# Side-chain changes in a nanobody against a DnaA domain-containing protein

The target, a chromosomal replication initiator DnaA C-terminal domain-containing protein from Rhodospirillales: MSGYEQDRYSSSDGRATVRIGGSTSSAGYAGRAAIVTPERILSVMAEESGISLELLLCARRDRKIARPRQLAMYLMRKLCFELSLAKIGASVGGRDHKTVMHACDLMDYLLTRDRNLQDLQQRVLNRLYGSAQ

The starting nanobody: QVQLVESGGGLVQAGGSLRLSCAASGSIYRIIIMGWYRQAPGKERELVAAITSGGSTKYADSVKGRFTISRDNAKNTVYLQMNSLKPEDTAVYYCNFLGYPSGGGSGVLYHYWGKGTPVTVSS

The predicted pose of the binder on its target:
């Protein structure tokens, strides 16, 4: 038994169904963990990766564009975890939930062994939350 | 293996106060966010309060002015002071840490969850 668990599509985050109060009211925060937004994550990712926001949102699949995009989706899953996978995909160029799921699985794998992605994640987190003190 | 241990829940009358605490057993390399969530029967889990490694705080609108989140970095412990409790605050309260497992520099971020501590506010 553990208070520790992988952030997957099931269980501890509990609900892919966390309701963000009505669609457009409440300015994007209504009982959700909104320390950062998907838009803020994308903006910082663009700056730190050197891949423009336009490219992050477009359909191109070149690895140099796709990896920062996938890392952004992963961070949304971790930091905005009340959002469904479908909602995360909608925030990233209208992608579907399977694309987000794949990105998260890939990042779980790559972040343990790809130094460039690890460094990018650290730079983004430092911009979002400050350096570890 | 890191485990989060909550304490301080219980039964209290409306208008009363409770102080929740949550500590990690074991080592977490870098904690990014500590927070409290709650889930009432038949409702979705919701954020109550969070505090970042840099000290910034966020509160759900329903608890602003009544609840205060704080932390003790030396002990990897987060607290929730709950004042002026209302029956609608009745829920199971879960602590959550987001961070890296010990021994891993940059790597996979993990959400560590406590098992939850029940809070009942009687009217």
């Amino acid at each position: 038994m553990s208070g520790y668990e992988q952030d997957r599509y099931s269980s501890s985050d509990g609900r892919a169904t966390v309701r963000i109060g009505g669609s457009t009211s409440s300015a994007g925060y209504a009982g959700r963990a909104a320390i950062v937004t998907p838009e803020r994550i994308l903006s910082v990712m663009a700056e730190e990766s050197g891949i423009s926001l336009e490219l992050l949102l477009c359909a191109r699949r070149d690895r140099k564009i796709a990896r920062p995009r996938q890392l952004a989706m992963y961070l949304m899953r971790k930091l905005c975890f009340e959002l469904s996978l479908a909602k995360i995909g909608a925030s990233v160029g209208g992608r579907d939930h399977k694309t987000v799921m794949h990105a998260c699985d890939l990042m779980d794998y790559l972040l343990t062994r790809d130094r460039n992605l690890q460094d990018l994640q650290q730079r983004v987190l430092n911009r979002l939350y400050g350096s570890a003190q | 293996q890191v485990q989060l241990v909550e304490s301080g829940g219980g039964l209290v009358q409306a208008g009363g106060s409770l102080r929740l605490s949550c500590a990690a057993s074991g080592s977490i390399y870098r904690i990014i966010i500590m927070g409290w969530y709650r889930q009432a029967p038949g409702k979705e889990r919701e954020l109550v309060a969070a505090i970042t490694s840099g000290g910034s705080t966020k509160y759900a609108d329903s608890v602003k002015g009544r609840f205060t989140i704080s932390r003790d970095n030396a002990k990897n412990t987060v607290y929730l002071q709950m004042n002026s409790l209302k029956p609608e605050d009745t829920a199971v309260y879960y602590c959550n840490f987001l961070g890296y497992p010990s021994g891993g520099g940059s790597g996979v971020l993990y959400h560590y969850w406590g098992k939850g501590t029940p809070v009942t506010v009687s009217s």

In the starting model, the nanobody's CDR3 loop lay against target helices carrying Tyr74 and Lys78 and a polar run of Gln118, Gln121 and Gln122. CDR1 and CDR2 covered a more hydrophobic patch formed by target Ile35, Leu79 and Tyr129, while the framework reached target Phe81.

All structures and binding effects described here were computed, and none was measured. Numbering is sequential along each chain and follows no antibody scheme. Every change was made in the binder, starting from the running best.

## Round 1: Gly107 to Ser and Leu109 to Tyr

In CDR3, the backbone of Gly107 hydrogen-bonded to target Gln121. Leu109 packed against target Lys78, and its backbone bonded to Tyr74 and Lys78. Together, the changes were predicted to strongly disfavor binding. No reliable pose emerged. Tyrosine may have been too bulky, but the two effects could not be separated.

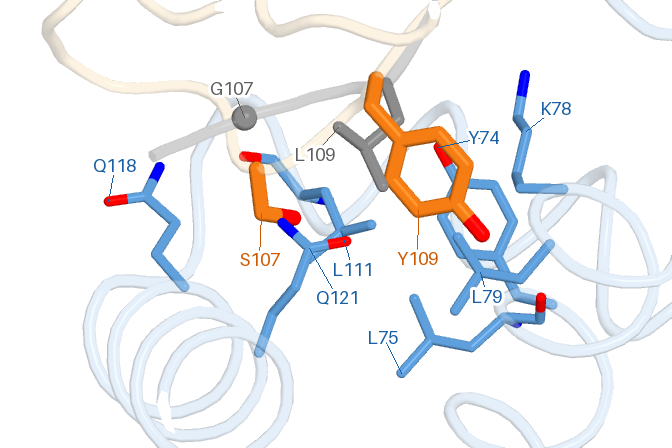
Leu109 to Tyr and Gly107 to Ser, overlaid on the earlier pose near target Tyr74, Lys78 and Gln121, with old side chains gray, new ones orange and target residues blue. Each close-up shows one of several predicted models, with close polar atoms joined by dashes; the text counts only contacts that most of the models share.

## Round 2: Gly107 to Ile

This change added a branched hydrocarbon where glycine had offered only its backbone bond to target Gln121. Predicted affinity turned out lower. Ile107 kept the bond and packed against target Gln118, with a shift in pose. The side chain found room, but may have been a poor match for its polar neighbors.

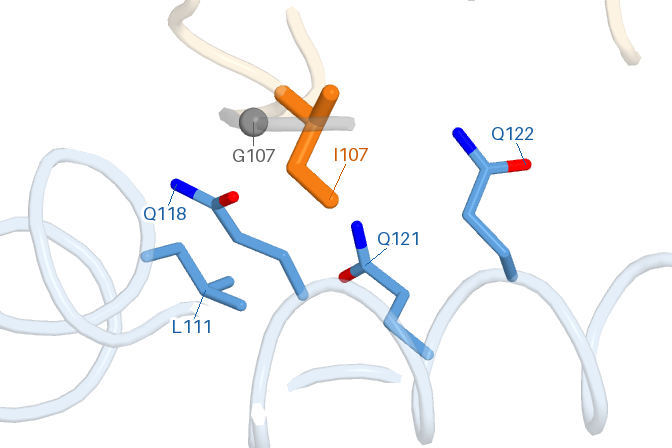
Gly107 to Ile beside target Leu111, Gln118, Gln121 and Gln122.

## Round 3: Ser106 to Gly and Leu109 to Phe

Ser106 bonded through its backbone to target Gln118, and Leu109 rested on target Lys78. The computed comparison gave a large advantage to the running best. The variant could not be placed with confidence. A ring at 109 may again have fitted badly, although the extra glycine could also have loosened the loop.

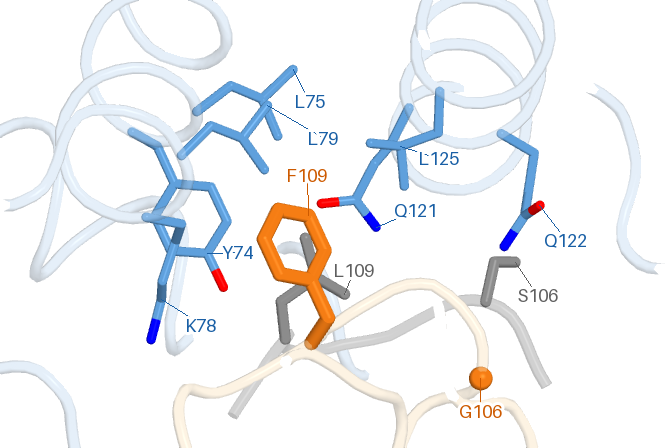
Leu109 to Phe and Ser106 to Gly, overlaid on the earlier pose near target Tyr74, Lys78 and Gln121.

## Round 4: Leu109 to Ala

Here the side chain lying against target Lys78 was trimmed to a methyl group. The change strongly disfavored binding in the model, and no dependable pose remained. Alanine can make the same backbone bonds as leucine, so the lost hydrocarbon had probably helped seat the loop. Lysine's long stem is a useful surface for such packing.

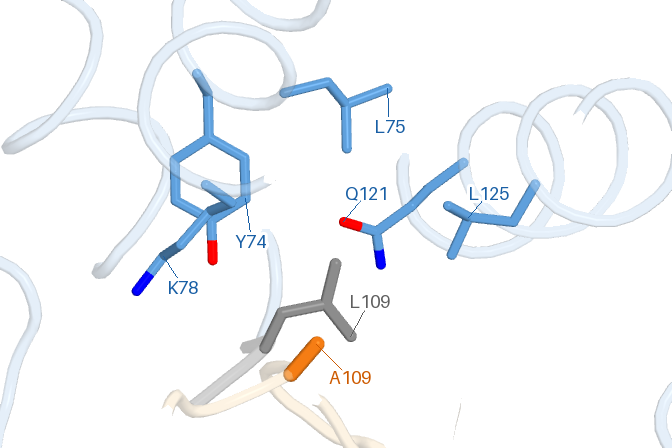
Leu109 to Ala, overlaid on the earlier pose near target Tyr74, Leu75, Lys78 and Leu125.

## Round 5: Thr52 to Met and Leu109 to Glu

Thr52 in CDR2 packed against target Tyr129, and Leu109 against target Lys78. Expected affinity came out much lower, with no trustworthy pose. Glutamate might pair with a lysine, but here it may have put a charge where hydrocarbon was needed. The methionine's share was unknown.

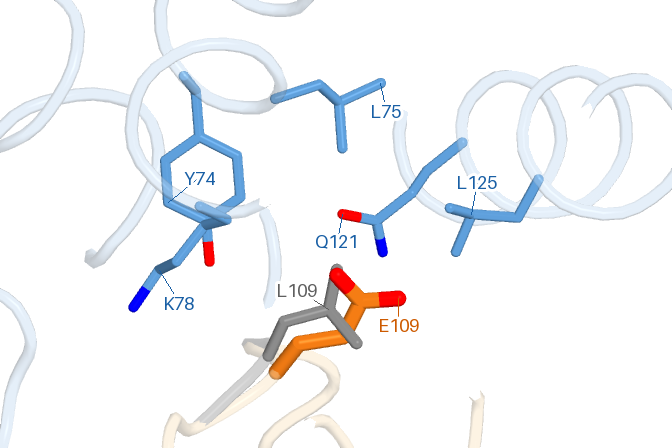
Leu109 to Glu, overlaid on the earlier pose near target Tyr74, Lys78 and Leu125.

## Round 6: Ser106 to Tyr and Tyr112 to Pro

The backbone of Ser106 bonded to target Gln118, while Tyr112, late in CDR3, touched target Tyr4. The running best held a wide predicted advantage, and the variant's placement was uncertain. Proline restricts the backbone and could have distorted the loop, though the added bulk at 106 may also have mattered.

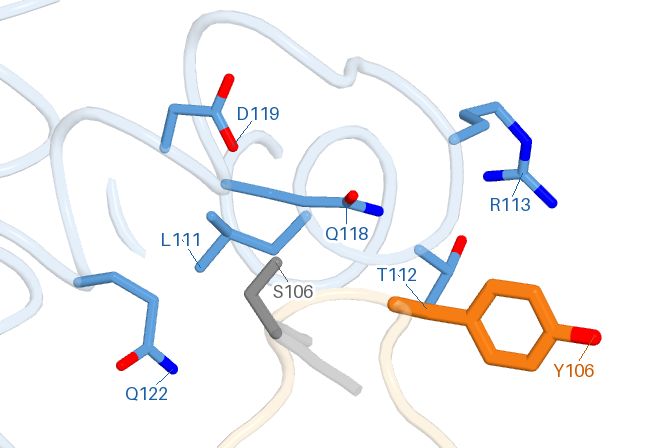
Ser106 to Tyr, overlaid on the earlier pose near target Leu111, Thr112 and Gln118.

## Round 7: Lys58 to Tyr

Lys58, in CDR2, lay against target Ile35. Its replacement was predicted to favor binding, and the variant became the running best. Tyr58 packed against both Ala34 and Ile35 of the target, whose nonpolar side chains plausibly suited a ring better than a charged residue.

The pose also shifted. Binder Ser53 reached target Ala132, and the backbones of Gly105 and Gly107 gained bonds to target Gln118 and Leu111, respectively. Binder Tyr100 left target Leu125.

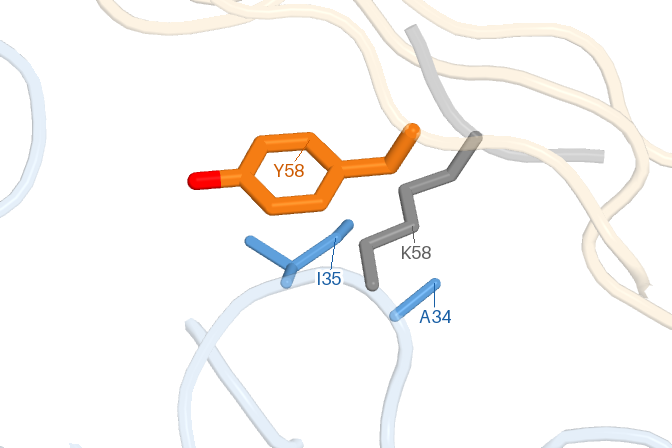
Lys58 to Tyr beside target Ala34 and Ile35.

## Round 8: Leu109 to Val

Leu109 now packed against target Leu125 as well as Lys78. With valine, modelled affinity was lower. Val109 kept the backbone bonds and the Lys78 packing but no longer reached Leu125, and in the shifted pose binder Arg30 lost its packing on target Ala132. Hydrophobic character alone was apparently insufficient without leucine's length.

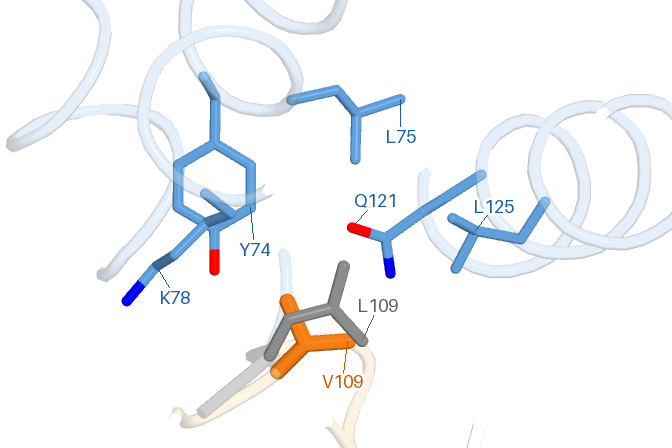
Leu109 to Val beside target Tyr74, Lys78 and Leu125.

## Round 9: Thr52 to His, Ser106 to Ala and Leu109 to Glu

Thr52 rested on target Tyr129, Ser106 only grazed target Leu111 and Thr112, and Leu109 bridged target Lys78 and Leu125. The prediction went heavily to the running best, and no convincing pose was found. Glu109, shared with round 5, was the likeliest cause, but both variants also altered Thr52.

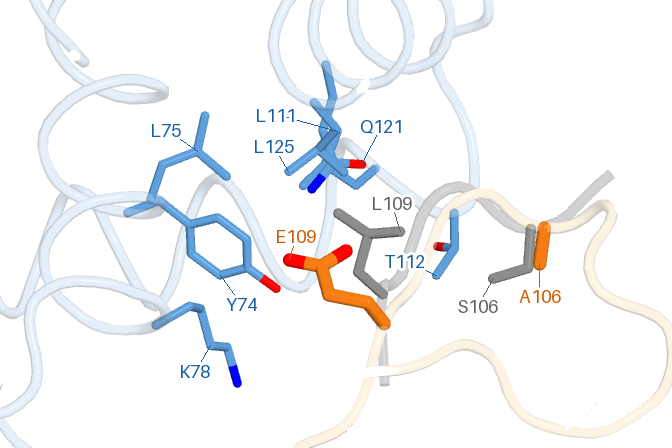
Leu109 to Glu and Ser106 to Ala near target Lys78, Leu111, Thr112 and Leu125.

## Round 10: Leu109 to Asn and Tyr110 to Gly

Leu109 packed between target Lys78 and Leu125, whereas Tyr110 merely brushed target Gln6 and Asp7. The pair strongly disfavored predicted binding, and the nanobody adopted a different pose. Asn109 retained only a backbone bond to target Lys78, which Gly110 hardly touched. Lost hydrophobic packing, a more flexible loop, or both could explain the result.

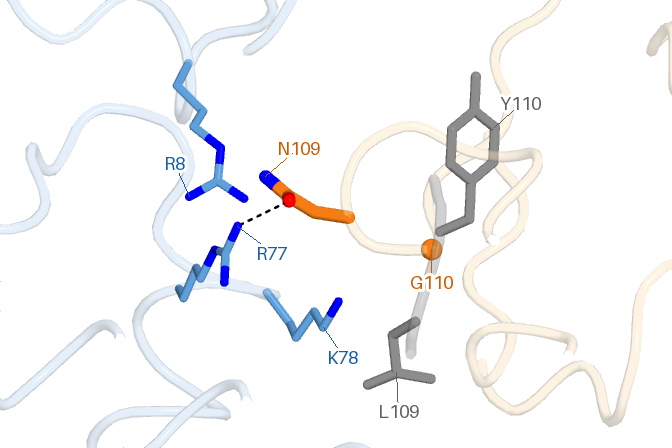
Leu109 to Asn and Tyr110 to Gly, with the old binder overlaid on the new pose near target Arg8, Arg77 and Lys78.

## Round 11: Tyr58 to Phe

This change removed the hydroxyl from the ring lying on target Ala34 and Ile35. Computed affinity was essentially unchanged, and the running best kept its place. In a shifted pose, Phe58 made only glancing contact with target Ala33 and Ile35, and binder Arg30 lost its bond to target Asn126. The hydroxyl seemed dispensable, though the contacts did not explain why these losses cost so little.

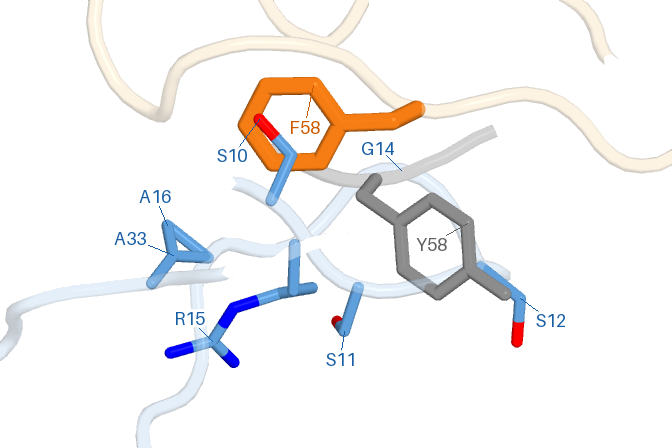
Tyr58 to Phe, shown with target Ser12, Arg15 and Ala33.

## Round 12: Ile32 to Ser and Val108 to Lys

Ile32 in CDR1 packed against target Tyr129, and Val108 in CDR3 against target Asp108. The running best had by far the better predicted binding, and the variant had no credible pose. Any attraction between the new lysine and the aspartate presumably failed to offset the replacement of hydrophobic side chains in both loops.

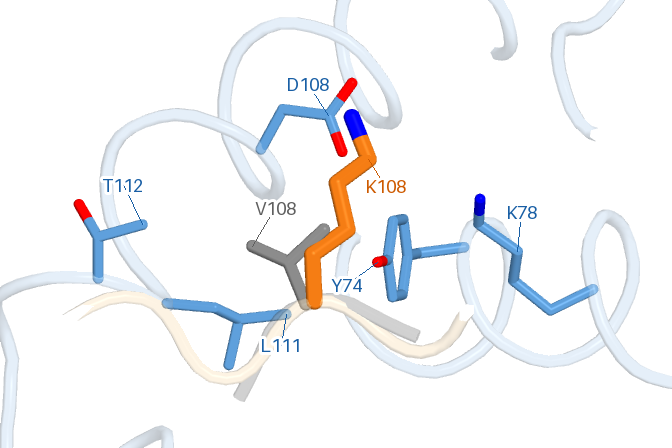
Val108 to Lys, overlaid on the earlier pose near target Lys78, Asp108 and Leu111.

## Round 13: Tyr58 to Asn and Leu98 to Gln

Tyr58 covered target Ala34 and Ile35, while Leu98, at the start of CDR3, lightly touched target Lys78 and Leu79. These changes were predicted to strongly disfavor binding, and the model settled on no firm pose. Each put a polar amide against a largely nonpolar surface, so either could have been responsible.

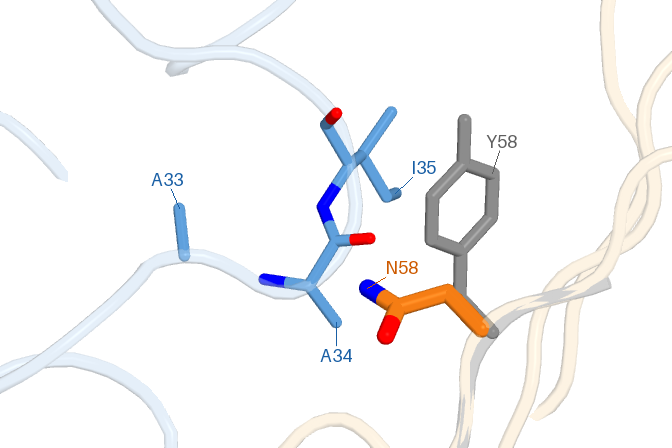
Tyr58 to Asn, overlaid on the earlier pose near target Ala33, Ala34 and Ile35.

## Round 14: Gly54 to Val, Tyr100 to Gln and Gly107 to His

Gly54 in CDR2 bonded backbone to backbone with target Tyr129. Tyr100 hydrogen-bonded to target Gln121 and Gln122 and packed against the former. The backbone of Gly107 bonded to target Leu111 and Gln121. Predicted affinity turned out much higher, and all three changes were carried forward.

Val54 packed against target Tyr129, and Gln100 kept the bond to Gln122. His107 preserved its backbone bonds and lay against target Gln118 and Gln122, where a polar ring may have fitted better than the isoleucine of round 2. No single change could be credited.

As the pose shifted, binder Tyr29 reached target Ala132 and Arg30 engaged target Leu125. Binder Tyr37 left target Phe81, Ser53 left Ala132, and His111 lost its bond to the Lys78 backbone.

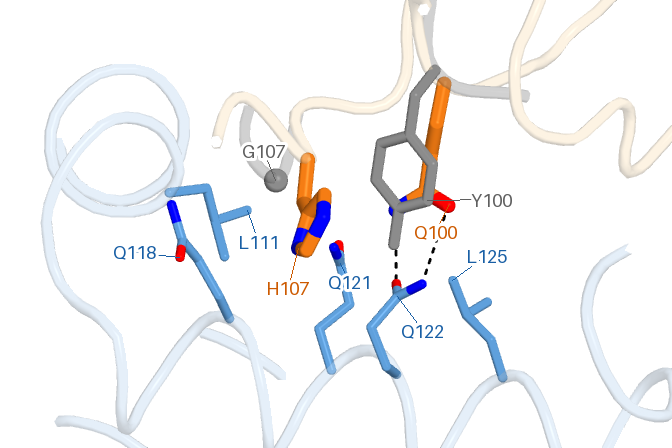
Gly107 to His and Tyr100 to Gln beside target Gln118, Gln121 and Gln122.

## Round 15: Arg30 to Phe

Arg30 in CDR1 hydrogen-bonded to target Asn126 and the backbones of Leu125 and Gly130, and packed against Leu125 and Ala132. The computed comparison was about a tie, so arginine stayed. Phe30 packed against target Ala132 and Gln133, while the pose shifted and binder Tyr29 left Ala132. The arginine's bonds may have been worth little more than the bonds to water they replaced.

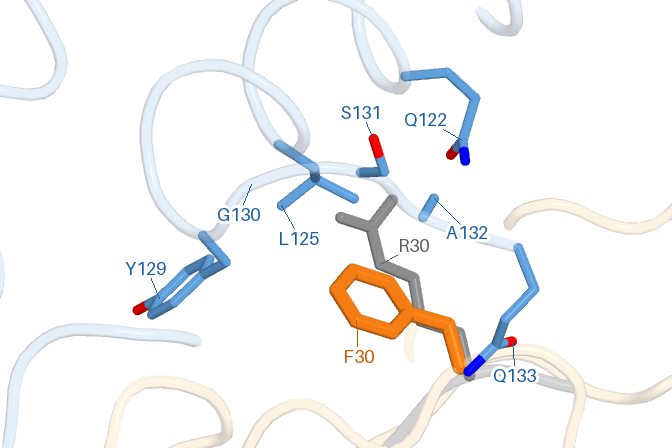
Arg30 to Phe near target Leu125, Gly130, Ala132 and Gln133.

## Round 16: Ser56 to Ala and Ser106 to Ala

Both serines were marginal contacts, Ser56 in CDR2 with target Ala33 and Ala34, and Ser106 with target Leu111 and Thr112. The pair favored binding in the model and gave a new running best. With a shift in pose, Ala56 packed against target Ala33, Ala34 and Ile35, while Ala106 made no lasting contact. A better match to this nonpolar loop was a plausible cause, although neither change was tested alone.

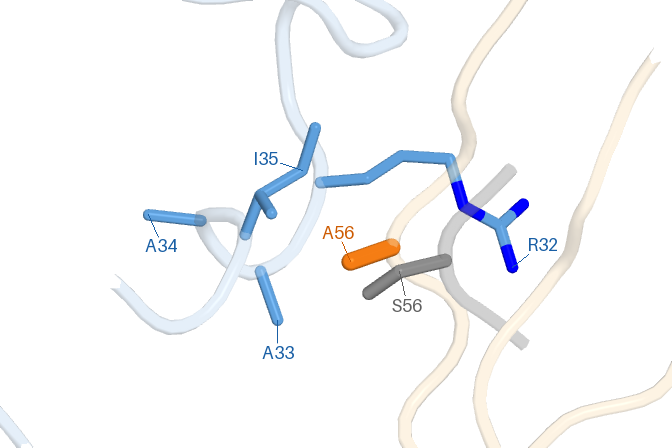
Ser56 to Ala beside target Ala33, Ala34 and Ile35.

## The resulting design

The best design overall came from round 16: QVQLVESGGGLVQAGGSLRLSCAASGSIYRIIIMGWYRQAPGKERELVAAITSVGATYYADSVKGRFTISRDNAKNTVYLQMNSLKPEDTAVYYCNFLGQPSGGGAHVLYHYWGKGTPVTVSS

It differed from the start at Val54, Ala56, Tyr58, Gln100, Ala106 and His107. Its predicted binding was far better, and its interface was modelled with confidence. Tyr58 now also packed against target Phe81 and Glu82 and hydrogen-bonded to the latter.

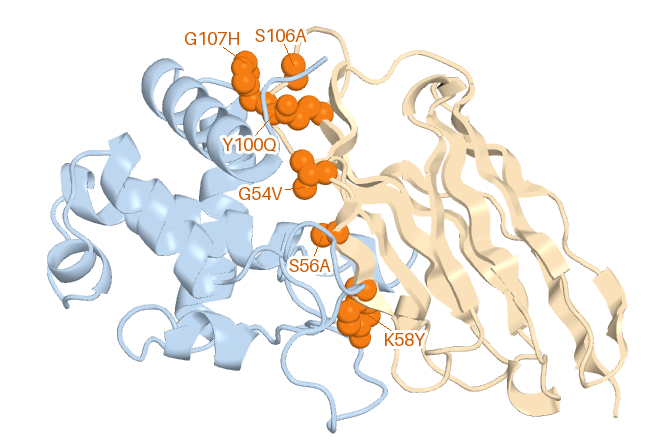
The final complex, with the target pale blue, the binder pale orange and side chains that differ from the start as orange spheres.

## What this target wants from a binder

The predictions favored leucine at binder position 109, packed against target Lys78 with its backbone bonded to Tyr74 and Lys78. Shorter side chains lowered predicted binding on their own. Aromatic, polar and acidic replacements also fared badly, though always alongside other changes.

Around target residues 33 to 35, Phe81 and Tyr129, the models favored nonpolar cover. The clearest evidence was for an aromatic ring at binder position 58, with or without a hydroxyl. Val54 and Ala56 were favored within combinations, alongside the retained Ile32, Ile33 and Thr52.

Facing the target's glutamines, the best design used polar Gln100 and His107, also selected in combination. Binder position 30 accepted arginine or phenylalanine. The predictions argued against isoleucine at 107 and, less directly, against proline at 112 or polar replacements for the binder's hydrophobic residues at 32, 58, 98 and 108.